Designing a minibinder for an ATP synthase epsilon chain

The target is the ATP synthase epsilon chain from Chrysiogenaceae: MAEKIRLELVTPTKQLLSVDVDSISMVGTEGDFSVLPNHTPMLTTLEMGELSYQVNGETHFVFVDWGFCEVLPDKVIILAETSELAFDIDVEEAKRLRAEAQAILDQKRAEDDVIFEQARVELLKQIARLGVASKIRM

The starting binder is: SEVYELFQRRLRGMPEHFIVLAREGIEAAKTGREAALRRGRKVASDAQAMVRFVRRYGVFSPRELVEATEQLTAVLDRF

Structure prediction before any mutation:
């Protein structure tokens, strides 16, 4: 008898997921964690990175910027700033954005600490997007 | 938009859970036990992030969440 979890993933601009799944794995602020049916209630922030879920033996991959995850016994609700299904990630865009952010960081100037921090965050985001995209590409 | 309204509805439900966690954290943190203090600091950090999220995207005041979070932080700062 296989129990399912309802996974809902919503951003301000789209509902990416509303599906019944077997399990979910994601990156929390204290490390990676997985949710199975009847997991104890939990509410936490998510780190930017990979979310994966399993349906009938198949693993699906999703990029999540950062957000909140509410775990209930038969449901998981994720609210994120941005999120993309692995097959929807524009790899050439992500490569370009990664290169642009890296170029800013290569300037090695301390005068614009805000600009460098924004570039560091952007670089990490594009690396994560590319990592998720690679999970389903040859 | 309909998707933005869905997002707001889901967001509206989350602060109450943080409020409960923060109030439980206040009571646990009063014991001064290290595990309770670590859990309380995590809750406070997450609740503060939720306040920012609600202010950016919500159509409602996070006043009760702010108050609970500030009370928890005050207890934690004693240790």
């Amino acid at each position: 008898m296989a129990e399912k979890i309802r996974l809902e993933l919503v951003t301000p601009t789209k509902q990416l997921l509303s599906v019944d799944v077997d399990s979910i794995s994601m990156v929390g602020t204290e490390g990676d964690f997985s949710v199975l049916p009847n997991h104890t209630p939990m509410l936490t922030t998510l780190e930017m990175g990979e979310l994966s879920y399993q349906v009938n033996g198949e693993t699906h991959f999703v990029f999540v910027d950062w957000g909140f995850c509410e775990v209930l016994p038969d449901k998981v609700i994720i609210l994120a700033e941005t999120s993309e299904l692995a097959f929807d990630i524009d790899v050439e865009e992500a490569k370009r954005l990664r290169a642009e952010a890296q170029a800013i960081l290569d300037q090695k100037r301390a005068e614009d600490d805000v600009i460098f921090e924004q570039a560091r965050v952007e670089l990490l985001k594009q690396i994560a997007r590319l990592g998720v995209a690679s999970k389903i590409r040859m | 938009s309909e998707v933005y309204e869905l997002f707001q509805r889901r967001l509206r439900g989350m602060p109450e859970h943080f409020i409960v966690l923060a109030r439980e954290g206040i009571e646990a943190a009063k014991t001064g036990r290290e595990a309770a203090l670590r859990r309380g600091r995590k809750v406070a950090s997450d609740a503060q992030a939720m306040v920012r999220f609600v202010r950016r995207y919500g159509v409602f005041s996070p006043r009760e969440l702010v108050e609970a979070t500030e009370q928890l932080t005050a207890v934690l700062d004693r240790f």

All structures and binding effects here are computed, not measured.

How do Y4S, F18L and F53I together affect the starting binder, our first incumbent? Y4 and F18, in its first helix, touch the target's P12 and its L43 and F68, respectively. F53, in the second helix, lies against target W66, F68 and E81. The variant probably matches the incumbent, which stays. S4 makes a backbone hydrogen bond to P12, L18 keeps only L43, and I53 only W66. These three aromatic rings seem replaceable, at least in this combination.

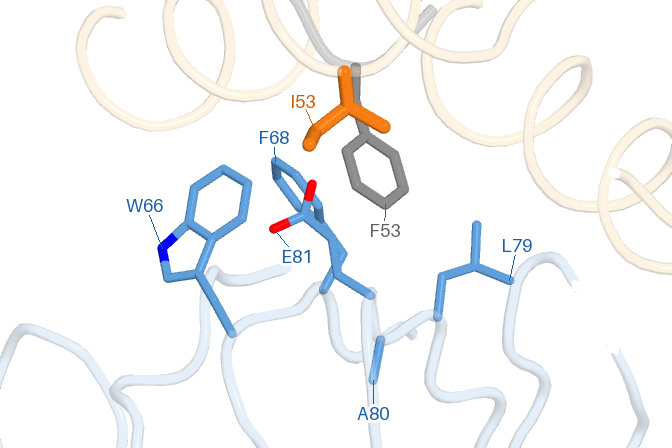
F53I near target W66, F68 and E81, with the old side chain gray, the new one orange and target residues blue. Each close-up shows one of several predicted models, with close polar atoms joined by dashes; the discussion ignores those that don't recur across predictions.

What is the binding consequence of H17E, M50N and Y57F? Binder H17 touches target L43 and hydrogen-bonds to E70, M50 rests on target F68, and Y57 meets target P12 and hydrogen-bonds to E81. Predicted binding is greatly reduced, and no reliable complex emerges. E17 could repel E70, N50 puts a polar group by an aromatic ring, and F57 lacks the hydrogen-bonding hydroxyl. Any of these could be responsible.

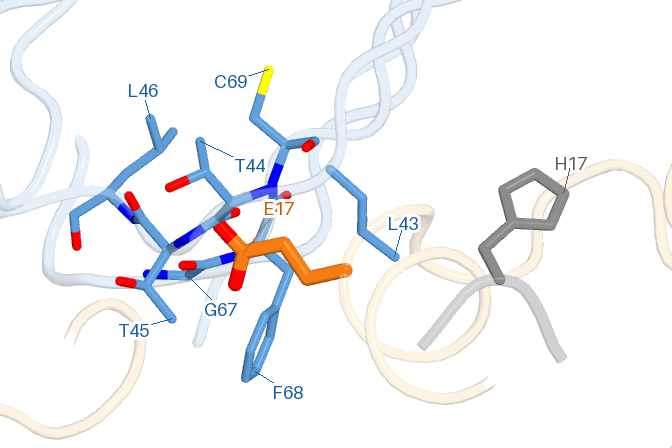
H17E, overlaid on the earlier pose, near target L43, T45 and F68.

Would a variant with M14I, F53H and Y57R be preferred? Binder M14 reaches target E70, I77 and L79, while F53 and Y57 cover the target patch around W66, P12 and E81. No, the incumbent is predicted to bind far better. The variant cannot be placed with confidence. Branched isoleucine may lack methionine's reach, and histidine and arginine may be too polar for this largely hydrophobic patch.

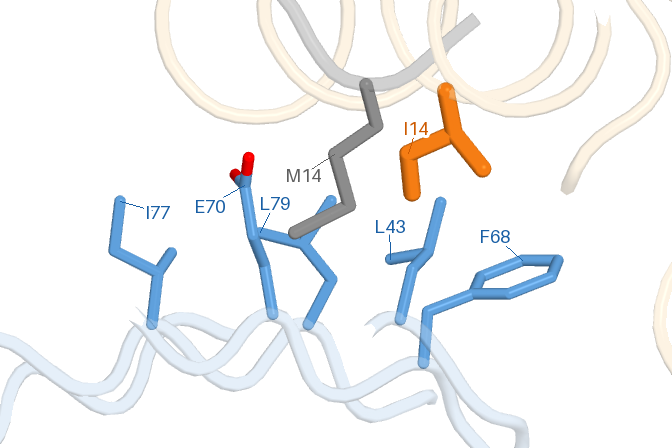
M14I near target E70, I77 and L79.

Does the binder gain or lose affinity with E2A and A22L? Both positions lie in the first helix, with no lasting target contact. It gains predicted affinity, and this variant becomes the incumbent. Neither new residue engages the target, so the contacts do not explain the gain. An effect on the binder's own fold is possible.

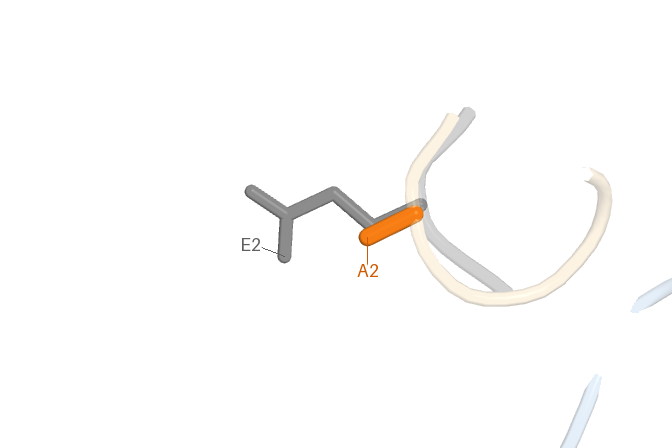
E2A, with no target residue close enough to be drawn.

How do A49M, F53L and Y57S compare with the incumbent? Along the second helix, A49 sits against target F68, F53 against W66, F68 and E81, and Y57 against P12 and E81. The variant probably underperforms by a wide margin, and its placement is uncertain. Methionine may crowd a space that suits alanine, while serine is probably too short to replace tyrosine's contacts.

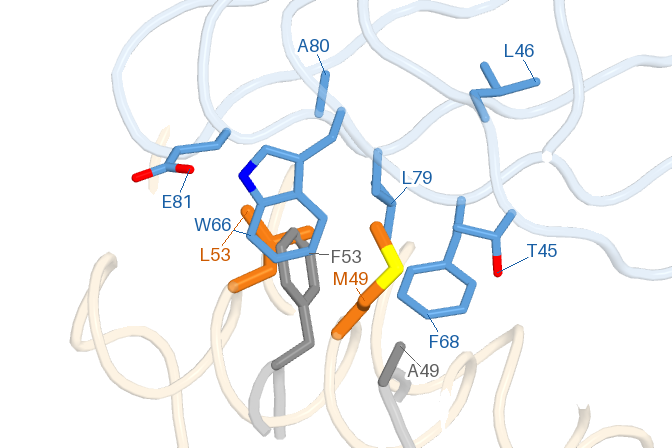
F53L and A49M near target W66, F68 and E81.

What do H17W and R56H mean for binding? Binder H17 touches target M42 and L43 and hydrogen-bonds to E70, and R56 forms a salt bridge with target E81. Computed binding is much weaker. W17 keeps L43 and the E70 bond and reaches target P41 and L72, but H56 only grazes E81. The shorter, mostly neutral histidine gives up the salt bridge, a plausible cost, though the bulky tryptophan may also contribute.

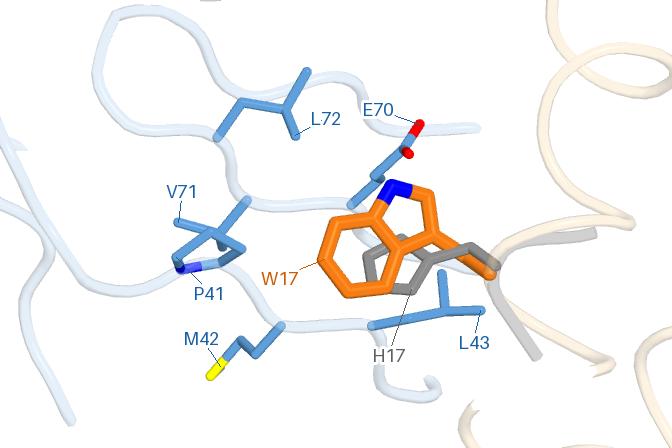
H17W near target P41, L43, E70 and L72.

Would M14S with A49E be a better choice for engaging the target? Binder M14 now spans target L43, E70, I77 and L79, and A49 faces target F68. No, the incumbent is expected to bind far better, and the variant finds no dependable binding position. Serine would leave hydrophobic surface uncovered, and glutamate would press a charge against an aromatic ring.

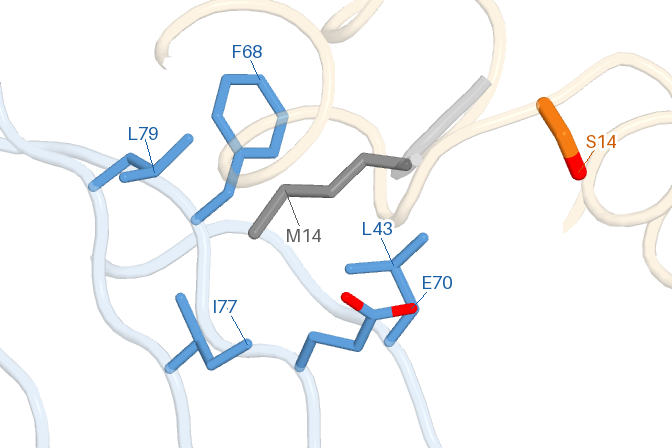
M14S, overlaid on the earlier pose, near target L43, I77 and L79.

Is affinity gained or lost with R52H and Y57M? Binder R52 has no regular target partner, whereas Y57 touches target P12 and hydrogen-bonds to E81. Predicted affinity is lost. H52 also stays clear of the target, and M57 only brushes P12 and E81. Binder M14 picks up target F68 and binder L21 picks up L43, but this apparently does not make up for losing tyrosine's ring and hydroxyl.

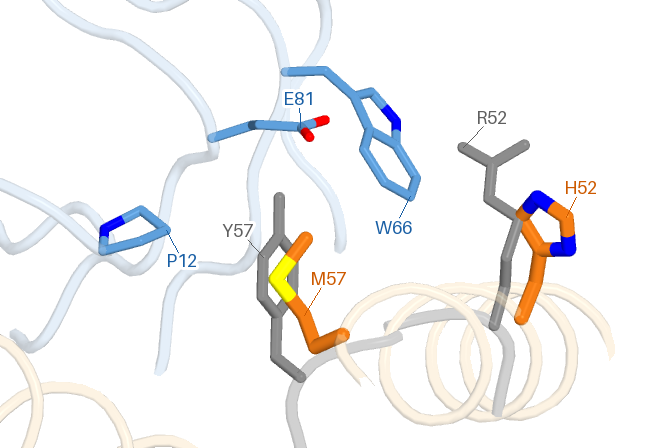
Y57M and R52H near target P12, W66 and E81.

How does the binder fare with F18V and K42F? F18 lies on target L43 and F68, and K42, in the second helix, hydrogen-bonds to target T29 and T44 beside E30. It probably falls far below the incumbent. V18 hardly reaches L43, F42 simply leans on T29, and binder Y57 loses its packing against E81. Leucine was tolerated at 18 in the first step, so valine may be too short, or the missing lysine hydrogen bonds may matter more.

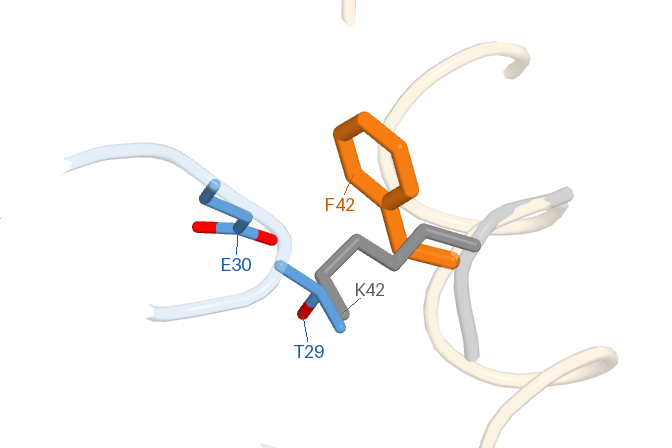
K42F near target T29 and E30, with the old binder overlaid on the new pose.

What follows for binding from V3L and M14Q? Binder V3 touches target T13 and K14, and binder M14 covers target L43, E70, I77 and L79. Modelled binding drops sharply. L3 adds target Q15, but Q14 retains only L79, and binder L6 loses target V10. Together with the isoleucine and serine variants, this suggests that position 14 needs a side chain both long and nonpolar, although it never changes alone.

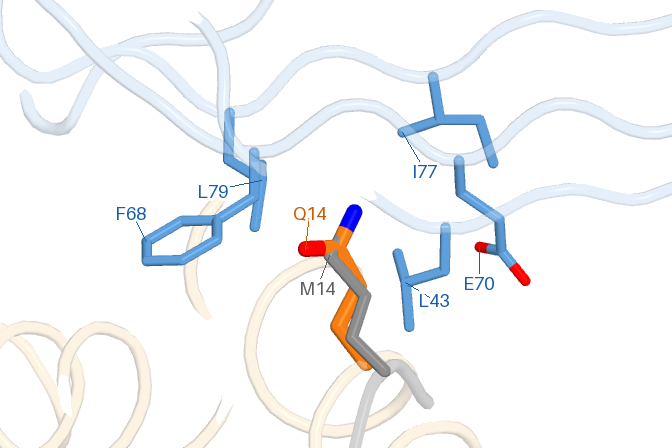
M14Q near target L43, E70, I77 and L79.

Would F7Y with F53L be favored over the incumbent? Binder F7 nestles among target V10, T11, P12 and L79, and F53 meets target W66, F68 and E81. No, the incumbent is predicted to bind much better. Y7 keeps the same neighbors, L53 holds only F68, and binder M14 loses L43, though A49 gains W66. Burying tyrosine's hydroxyl may be costly, and leucine covers less of its patch.

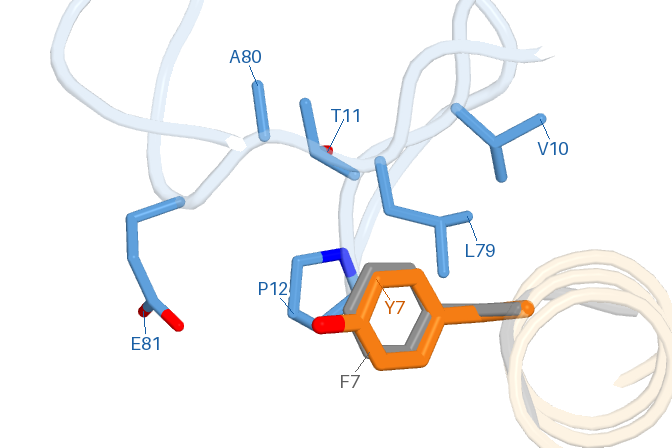
F7Y near target V10, T11, P12 and L79.

Do Y4E, V59D and Q71R raise or lower affinity? Binder Y4 touches target P12, while V59, in a loop, and Q71, in the third helix, make no lasting target contact. Predicted affinity rises, and all three mutations enter the incumbent. None of the new residues holds onto the target, and binder V3 and L6 lose target T13 and V10, respectively. The contacts do not account for the gain, but as in the first step, tyrosine at 4 looks dispensable.

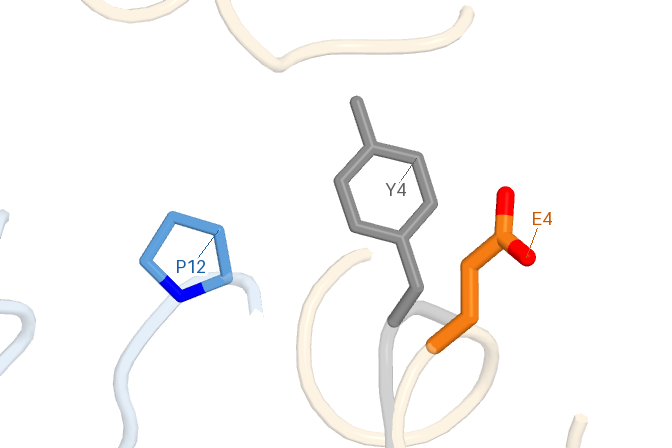
Y4E near target P12.

What effect do F7Y and G13L have relative to the incumbent? Binder F7 sits among target V10, T11, P12 and L79, and G13 just skims target E70. The variant probably does far worse. Y7 again keeps those neighbors, L13 finds no stable partner, and binder H17 loses target L43. Two large losses now share F7Y, which suggests the hydroxyl is unwelcome, though each includes another mutation.

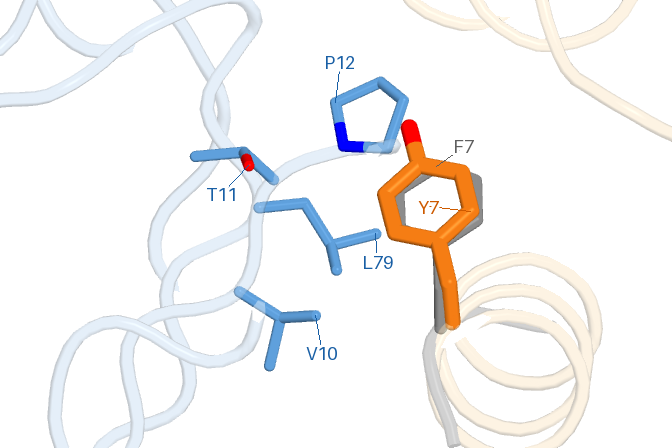
F7Y beside target V10, T11, P12 and L79.

What happens to binding with F18Y, A49E and F53L? All three binder positions touch target F68, with F18 also reaching L43, and F53 reaching W66, A80 and E81. Predicted binding is severely reduced, leaving no trustworthy model of the complex. A hydroxyl and a charge around F68 probably suit it poorly. A49E and F53L have each appeared in earlier large losses, but their shares cannot be separated.

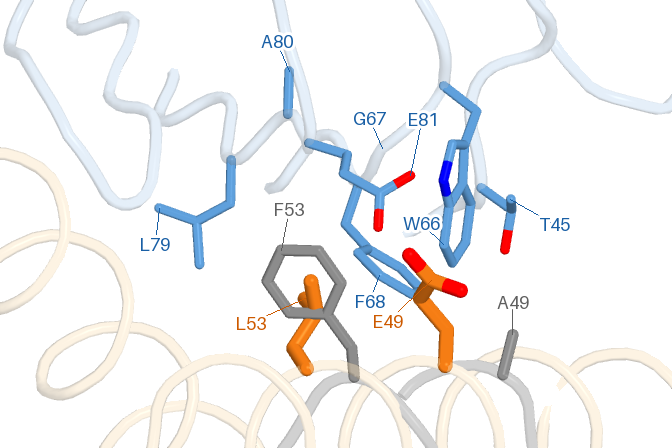
F53L and A49E, overlaid on the earlier pose, near target W66, F68 and E81.

Would the variant with P15T and F53M be preferred? Binder P15, in the first helix, has no lasting target contact, and F53 lies against target W66, F68, A80 and E81. Yes, it is predicted to bind better, and it becomes the incumbent. T15 stays off the target, M53 keeps W66, F68 and E81, and binder L6 regains target V10. Flexible methionine spans more of this patch than isoleucine or leucine did, and removing proline may steady the helix. Either could explain the gain.

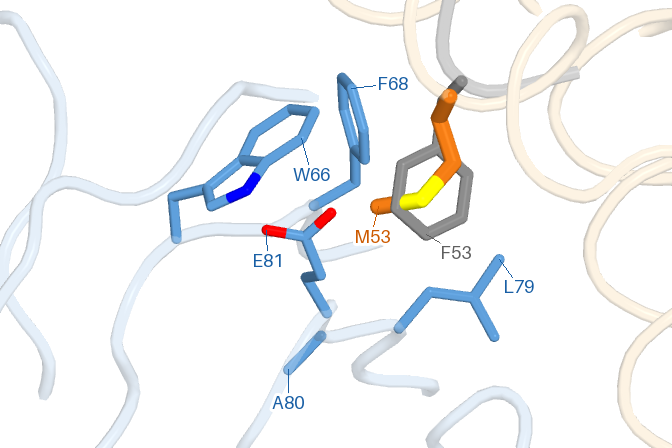
F53M near target W66, F68 and E81.

Does affinity rise or fall with L11Y, R56K and Y57W? Binder L11 rests on target L79, R56 forms a salt bridge with target E81, and Y57 touches target P12 and hydrogen-bonds to E81. Predicted affinity falls steeply. Y11 and K56 scarcely reach their partners. W57 keeps the E81 bond but trades P12 for target F68, L79 and A80, and binder M53 loses E81. The larger rings may disturb the fit, and lysine, despite its charge, does not reproduce arginine's salt bridge here.

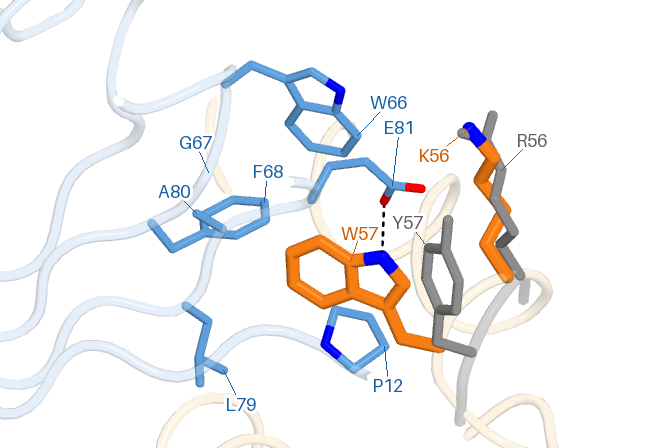
Y57W and R56K near target P12, F68, L79 and E81.

The best design overall carries E2A, Y4E, P15T, A22L, F53M, V59D and Q71R. It is predicted to bind far better than the start, with a confidently modelled interface: SAVEELFQRRLRGMTEHFIVLLREGIEAAKTGREAALRRGRKVASDAQAMVRMVRRYGDFSPRELVEATERLTAVLDRF

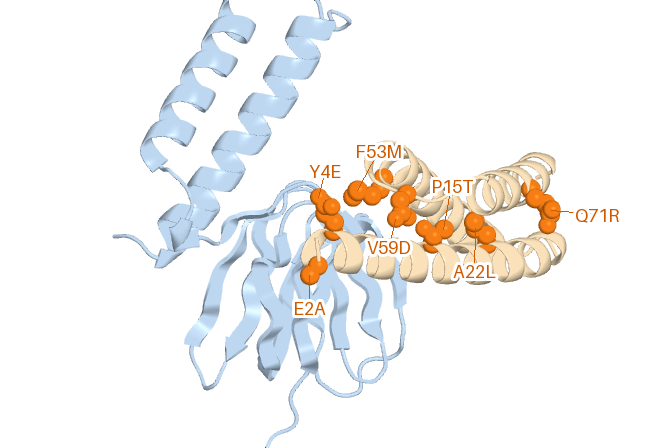
The final complex, with the target pale blue, the binder pale orange and side chains that differ from the start as orange spheres.

What does this target want from a binder? The predictions favor hydrophobic cover for its exposed strands. In the binder's first helix, that means phenylalanine at 7 for target V10, P12 and L79, leucine at 11 for L79, methionine at 14 for L43, I77 and L79, and phenylalanine or perhaps leucine at 18 for L43. In the second helix, small alanine at 49, methionine at 50 and methionine or phenylalanine at 53 surround target F68.

The favored designs also keep their polar pairings: binder R10 with target E8, H17 with E70, K42 with T29 and T44, D46 with T45, and both R56 and Y57 with E81. R10 and D46 are never varied, so their importance is untested.

The predictions disfavor hydroxyls or charges at the hydrophobic positions, larger residues at 49, leucine at 53, and replacing M14, H17, R56 or Y57. Every gain includes mutations outside the direct contacts, so those positions deserve exploring too. Because mutations always come in groups, each single-residue preference remains an inference.